Edits to a nanobody against an ArnR1-like protein

The target is an ArnR1-like winged helix-turn-helix domain-containing protein from Methanomicrobiales.

Target sequence: MSGRRTAFEIYWEILVFCRTPQSFTAIINRCDLNSKTGQEYLRFLVEKGYIVEVAEGDRIRYVATERAGEYTALFSSLYRKLFDAPPRFKL

Starting nanobody, numbered sequentially along the chain: QVQLVESGGGLVQPGGRLRLSCAASGFTSSILLMQWYRQSPGTERELVAAILVSVGITDYGDSVKGRFTISRDNAKTTVYLEMNSLKPEDTATYYCSALDEDGQYWGRGTQVTVSS

Every structure and every effect on binding described here comes from computation, not from experiment.

Is predicted binding better after editing the binder's CDR2 residue Leu52 to Phe, or not?

Result: Not. It's far worse. Leu52 rests against the target's Phe8, Tyr71 and Leu78, whereas with Phe the binder cannot be placed reliably. A rigid ring may be too bulky for this hydrophobic patch. The starting design remains the template, the best design so far, on which each variant is built.

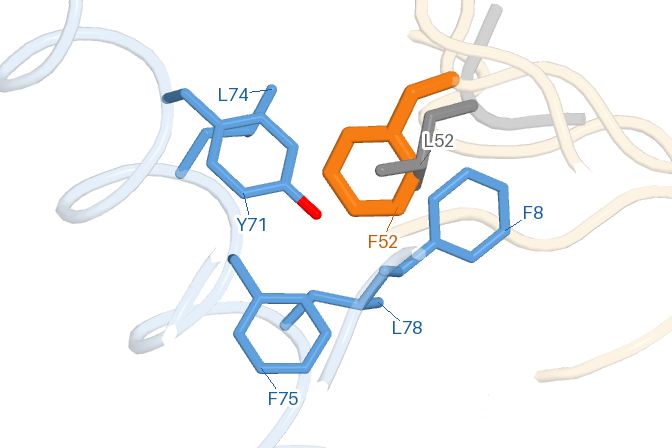
Leu52 to Phe, with the old side chain in gray, the new one in orange, and target Phe8, Tyr71, Leu74, Phe75 and Leu78 in blue. Throughout, dashed lines are the polar contacts of just the one model drawn; only those that persist from model to model count as bonds in the text.

Does the Ile57 to Ala variant, also in CDR2, outperform the template in predicted binding?

Result: Yes, it outperforms. Ile57 contacts target Phe8, Tyr11, Phe44 and Tyr71, and Ala keeps all but Tyr71. A methyl group may let the loop settle more comfortably against these aromatic rings. This variant becomes the template.

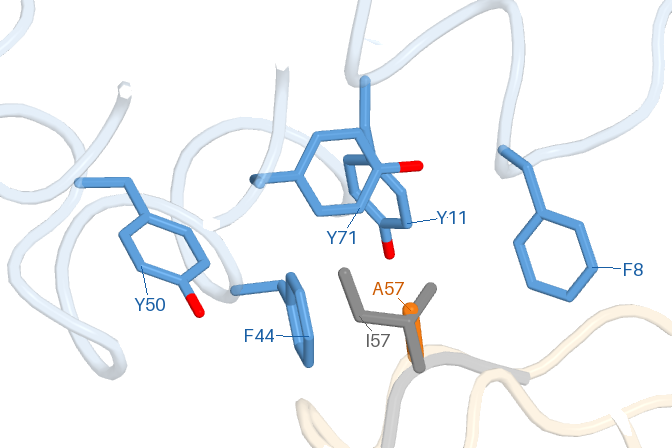
Ile57 to Ala, with target Phe8, Tyr11, Phe44, Tyr50 and Tyr71.

Is modelled binding preserved, improved, or reduced following Ala50 to Arg in CDR2?

Result: Reduced, by a wide margin. Both side chains lie against target Phe8, but with Arg the binder shifts its position. There is probably little room for a long, charged residue beside this ring. The edit is dropped.

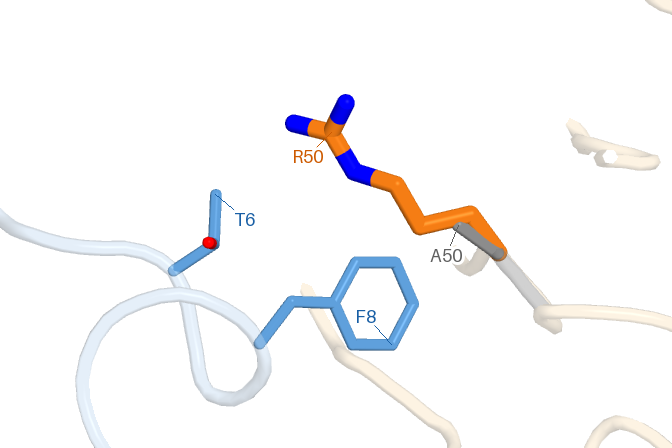
Ala50 to Arg, with target Thr6 and Phe8.

Is binding expected to be better after Ala57 to Leu, or not?

Result: Not. It's much worse. Ala57 fits against target Phe8, Tyr11 and Phe44, while Leu yields no dependable model of the complex. Since the equally large Ile is accommodated in the starting design, shape probably matters as well as size. Ala stays.

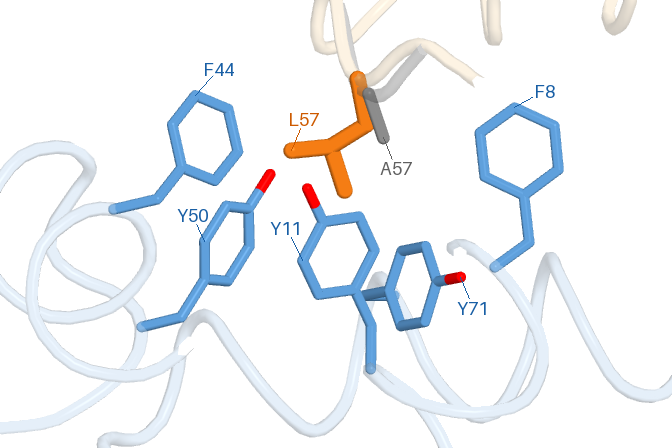
Ala57 to Leu, with target Phe8, Tyr11, Phe44, Tyr50 and Tyr71.

Does the Asp100 to Asn variant, in CDR3, outperform the template in computed binding?

Result: No, they perform alike. Either residue only grazes target Lys81, which suggests that the negative charge contributes little. Binder Leu32 loses its contact with that lysine at no evident cost. The template keeps Asp.

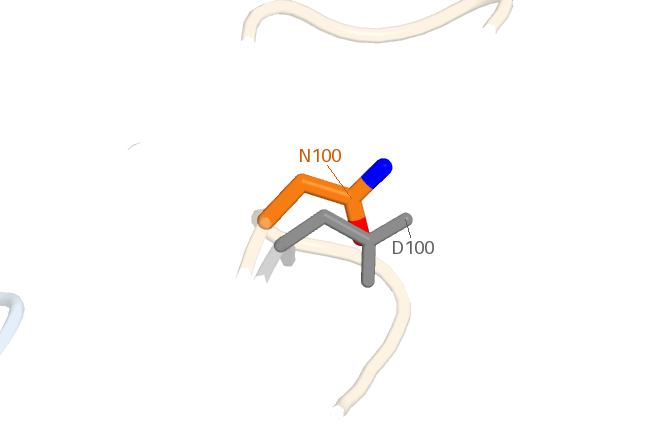
Asp100 to Asn, with no target residue near enough to be drawn.

Is predicted binding preserved, improved, or reduced following Asp59 to Tyr in CDR2?

Result: Greatly reduced. Asp59 sits against target Thr6, Ala7 and Phe8 and hydrogen bonds to the backbone of Ala7. With Tyr, the binder's placement is uncertain. A short carboxylate suits the exposed backbone near the start of a helix, and a large ring probably cannot take its place. Asp is retained.

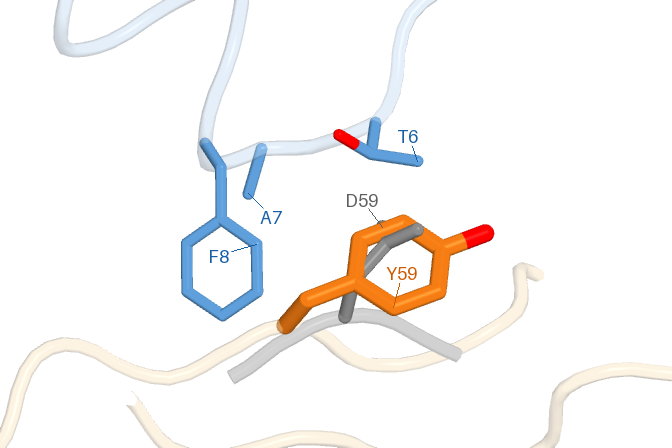
Asp59 to Tyr, with target Thr6, Ala7 and Phe8.

Is modelled binding better after Leu52 to Val, or not?

Result: Not. It's worse. In the current template, Leu52 meets target Phe8, Tyr71 and Leu74, and Val trades Tyr71 for Leu78. Binder Val55 also loses target Leu74, while binder Leu99 gains target Leu82. Val may be too short to fill the space, so the template is unchanged.

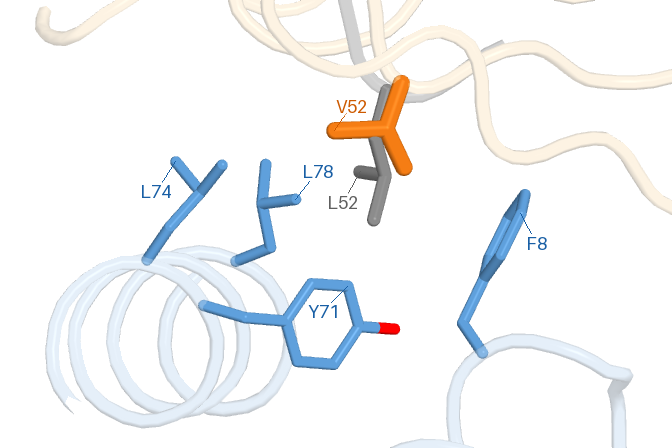
Leu52 to Val, with target Phe8, Tyr71, Leu74 and Leu78.

Does the Leu99 to Lys variant, in CDR3, outperform the template in predicted binding?

Result: No, it underperforms badly. Leu99 lightly brushes target Leu78 and Leu82. Lys instead lies along target Lys81 and hydrogen bonds to its backbone, while binder Leu32 loses contact with that residue. Placing a positive charge beside another lysine and a nonpolar patch may cost more than the new bond returns. Leu stays.

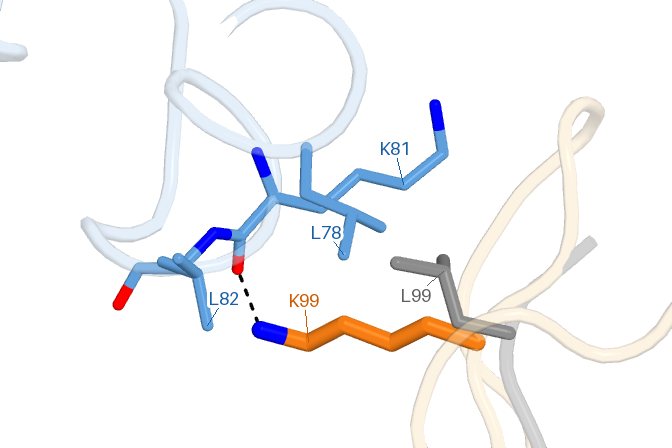
Leu99 to Lys, with target Leu78, Lys81 and Leu82.

Is computed binding preserved, improved, or reduced following Gly56 to Ser in CDR2?

Result: Preserved. Gly56 has only a glancing contact with target Phe44, and Ser adds an equally faint one with target Lys48. A small side chain seems to be tolerated without adding anything useful. The edit is not carried forward.

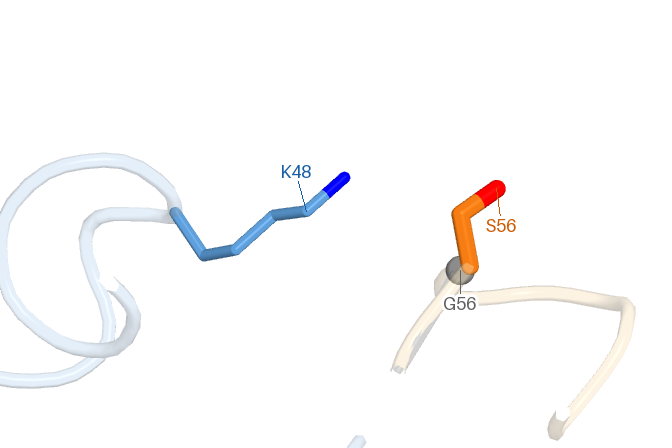
Gly56 to Ser, with target Lys48.

Is predicted binding better after Ala50 to Gly together with Leu52 to Ile, or not?

Result: Better, yes. Gly50 gives up most of Ala's contact with target Phe8, while Ile52 keeps target Phe8, Tyr71 and Leu74 and adds Leu78. Elsewhere, binder Leu99 gains target Leu82, and binder Leu33 and Val55 lose target Leu78 and Leu74, respectively. The pair may fit more easily around Phe8, but neither edit can be credited alone. Both enter the template.

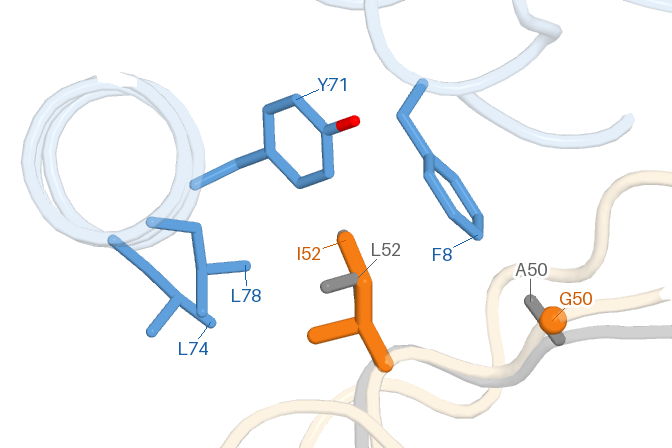
Ala50 to Gly and Leu52 to Ile, with target Phe8, Tyr71, Leu74 and Leu78.

Does the Thr58 to Phe variant, in CDR2, outperform the template in modelled binding?

Result: Yes, it outperforms by a large margin. Thr and Phe both merely skim target Ala7 and Phe8. Binder Gln104 gains target Leu82, while binder Leu32, Ile52 and Ala57 lose target Lys81, Leu74 and Tyr11, respectively. These contacts do not explain the gain, which might come from an indirect effect on how CDR2 sits. Phe58 joins the template.

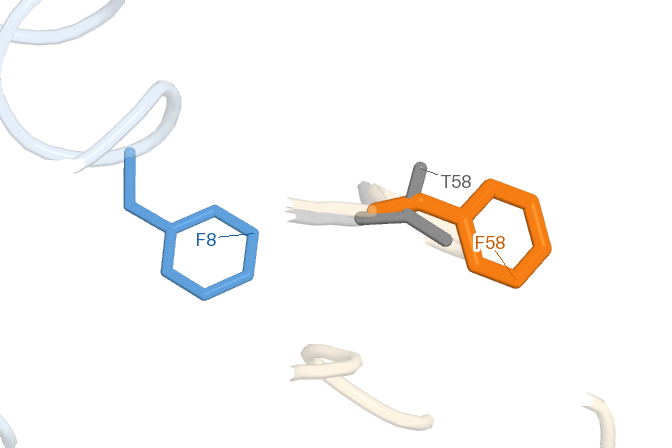
Thr58 to Phe, with target Phe8.

Is predicted binding preserved, improved, or reduced following Gly50 to Asp?

Result: Sharply reduced. Gly50 is just within reach of target Phe8, and with Asp no trustworthy bound arrangement emerges. As with Arg earlier, a larger, charged side chain seems unwelcome beside that ring. Gly is kept.

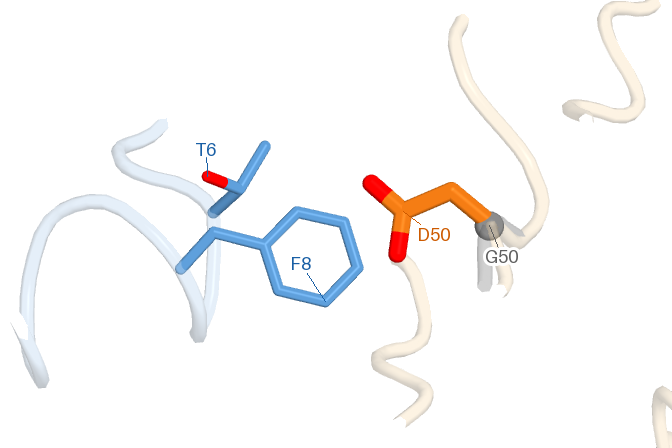
Gly50 to Asp, laid onto the earlier design's pose, with target Thr6 and Phe8.

Is binding expected to be better after Ile52 to Phe together with Ala57 to Ile, or not?

Result: Not. It's far worse. In the template, Ile52 contacts target Phe8, Tyr71 and Leu78, and Ala57 contacts target Phe8 and Phe44. The variant has no reliable position on the target. Crowding is plausible and agrees with the earlier variants at both sites, though each edit's share is unknown. Neither is kept.

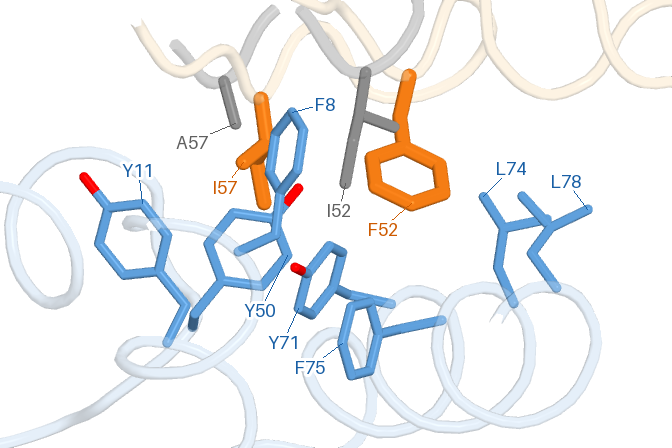
Ile52 to Phe and Ala57 to Ile, with target residues including Phe8, Tyr11, Tyr71 and Leu78.

Does the Leu33 to Tyr variant, in CDR1, outperform the template in computed binding?

Result: No, it falls far short. Tyr keeps Leu's contact with target Phe8 and also reaches target Leu82. However, binder Gln104 loses Leu82, and binder Glu101 loses its salt bridge to target Lys81. The larger ring may gain its contact by displacing CDR3. Leu33 remains.

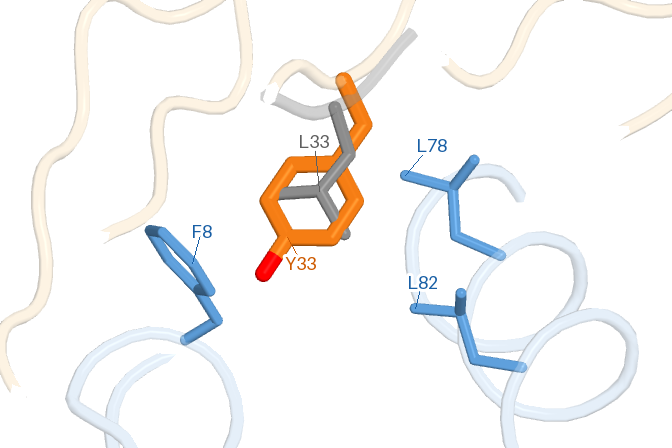
Leu33 to Tyr, with target Phe8, Leu78 and Leu82.

Is modelled binding preserved, improved, or reduced following Ile52 to Leu together with Asp59 to Val?

Result: Greatly reduced. In the template, Ile52 meets target Phe8, Tyr71 and Leu78, while Asp59 forms a salt bridge with target Arg4 as well as its hydrogen bond to target Ala7. The variant cannot be positioned with confidence. Because earlier templates tolerate Leu52, losing the carboxylate is the likelier cause, although this pair does not isolate it. Both edits are dropped.

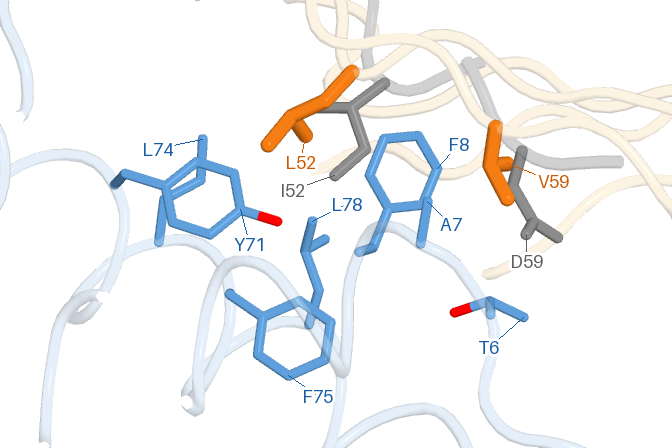
Ile52 to Leu and Asp59 to Val, with target residues including Thr6, Ala7, Phe8, Tyr71 and Leu78.

Is predicted binding better after Leu32 to Phe in CDR1, or not?

Result: Not. It's much worse. Leu32 now leans on target Leu78, whereas Phe meets target Leu74, a helical turn away. The ring may fit this surface less well, but swapping one nonpolar contact for another does not account for so large a drop. The template keeps Leu.

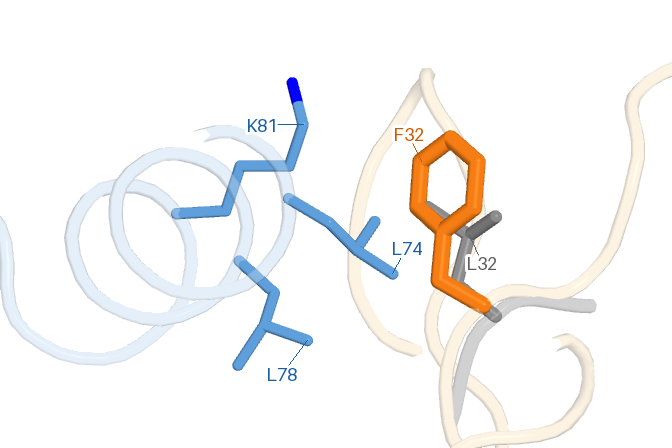
Leu32 to Phe, with target Leu74, Leu78 and Lys81.

Does the variant combining Phe58 to Tyr and Asp59 to Glu outperform the template in predicted binding?

Result: No, it underperforms heavily. Tyr58, like Phe, hardly reaches target Ala7 and Phe8. Glu59 keeps Asp's packing and its hydrogen bond to the backbone of target Ala7, but loses the salt bridge to target Arg4, which pairs with binder Asp62 instead. Binder Ile52 gains target Leu74, and binder Gln104 loses target Leu82. The longer acid may fit poorly, or the added hydroxyl may be responsible. Neither edit is adopted.

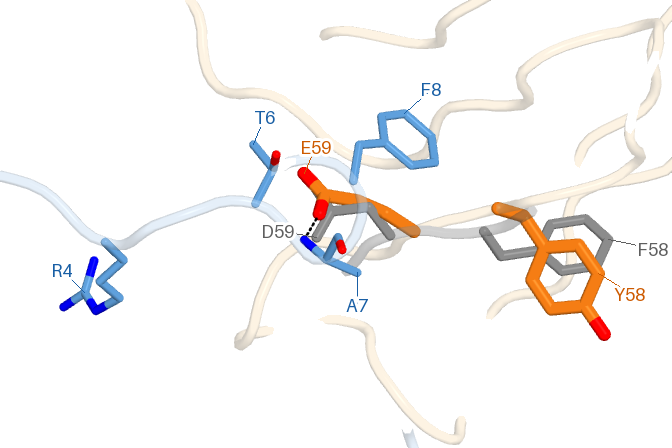
Phe58 to Tyr and Asp59 to Glu, with target Arg4, Thr6, Ala7 and Phe8.

Is computed binding preserved, improved, or reduced following Gln104 to Phe in CDR3?

Result: Strongly reduced. Gln104 rests against target Leu82, which Phe scarcely reaches. Binder Leu99 also loses target Leu78, although binder Ala57 regains target Tyr11. Despite being more hydrophobic, the ring appears to loosen the fit of CDR3. Gln stays.

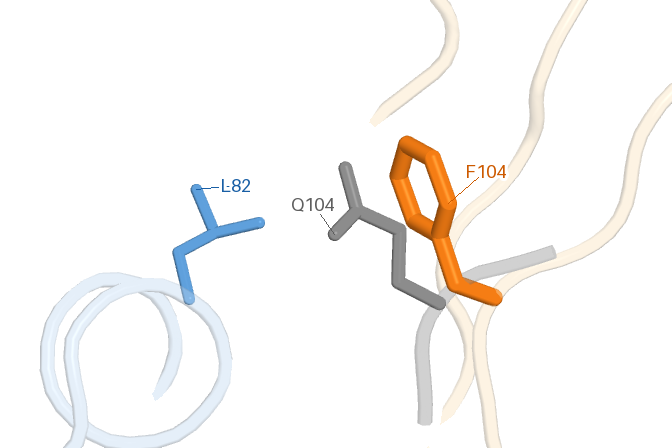
Gln104 to Phe, with target Leu82.

The best design overall carries Ala50 to Gly, Leu52 to Ile, Ile57 to Ala and Thr58 to Phe. It is predicted to bind far better than the starting nanobody, and its interface is modelled with confidence.

Final sequence: QVQLVESGGGLVQPGGRLRLSCAASGFTSSILLMQWYRQSPGTERELVAGIIVSVGAFDYGDSVKGRFTISRDNAKTTVYLEMNSLKPEDTATYYCSALDEDGQYWGRGTQVTVSS

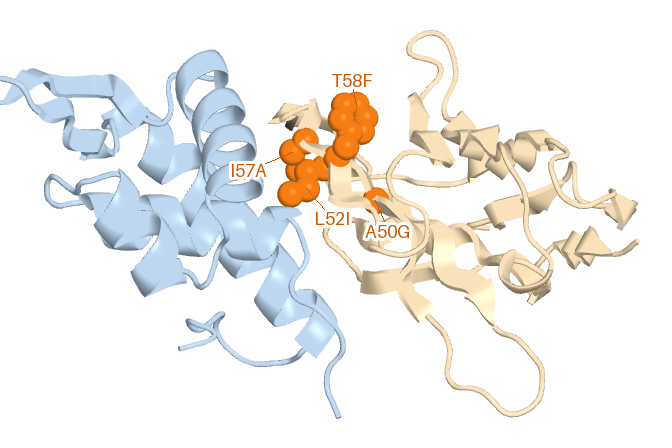
The whole final complex, with the target in pale blue, the binder in pale orange, and the side chains that differ from the start as orange spheres.

The predictions favor a binder that fits compact, nonpolar residues around target Phe8 and the nearby Phe44, Tyr71 and Leu78. CDR2 supplies much of this surface. It does best with Ala at 57 and with Gly at 50 paired with Ile at 52, where Val seems too small and Phe too large. Phe at binder position 58 is strongly favored over Thr, for reasons its contacts leave unclear.

Polar contacts border this patch. Binder Asp59 engages target Arg4 and the backbone of Ala7, and every variant that replaces it fares far worse. In the final model, the backbones of binder Val55 and Tyr60 hydrogen bond to target Lys48 and Arg4, and binder Lys65 and Glu101 form salt bridges with target Glu40 and Lys81, respectively.

In CDR1 and CDR3, the predictions favor keeping Leu32, Leu33, Leu99 and Gln104, which together cover target Phe8, Leu78, Lys81 and Leu82. They argue against charged residues at binder position 50, Lys at 99, Leu at 57, and the aromatic side chains tried at 32, 33, 52, 59 and 104.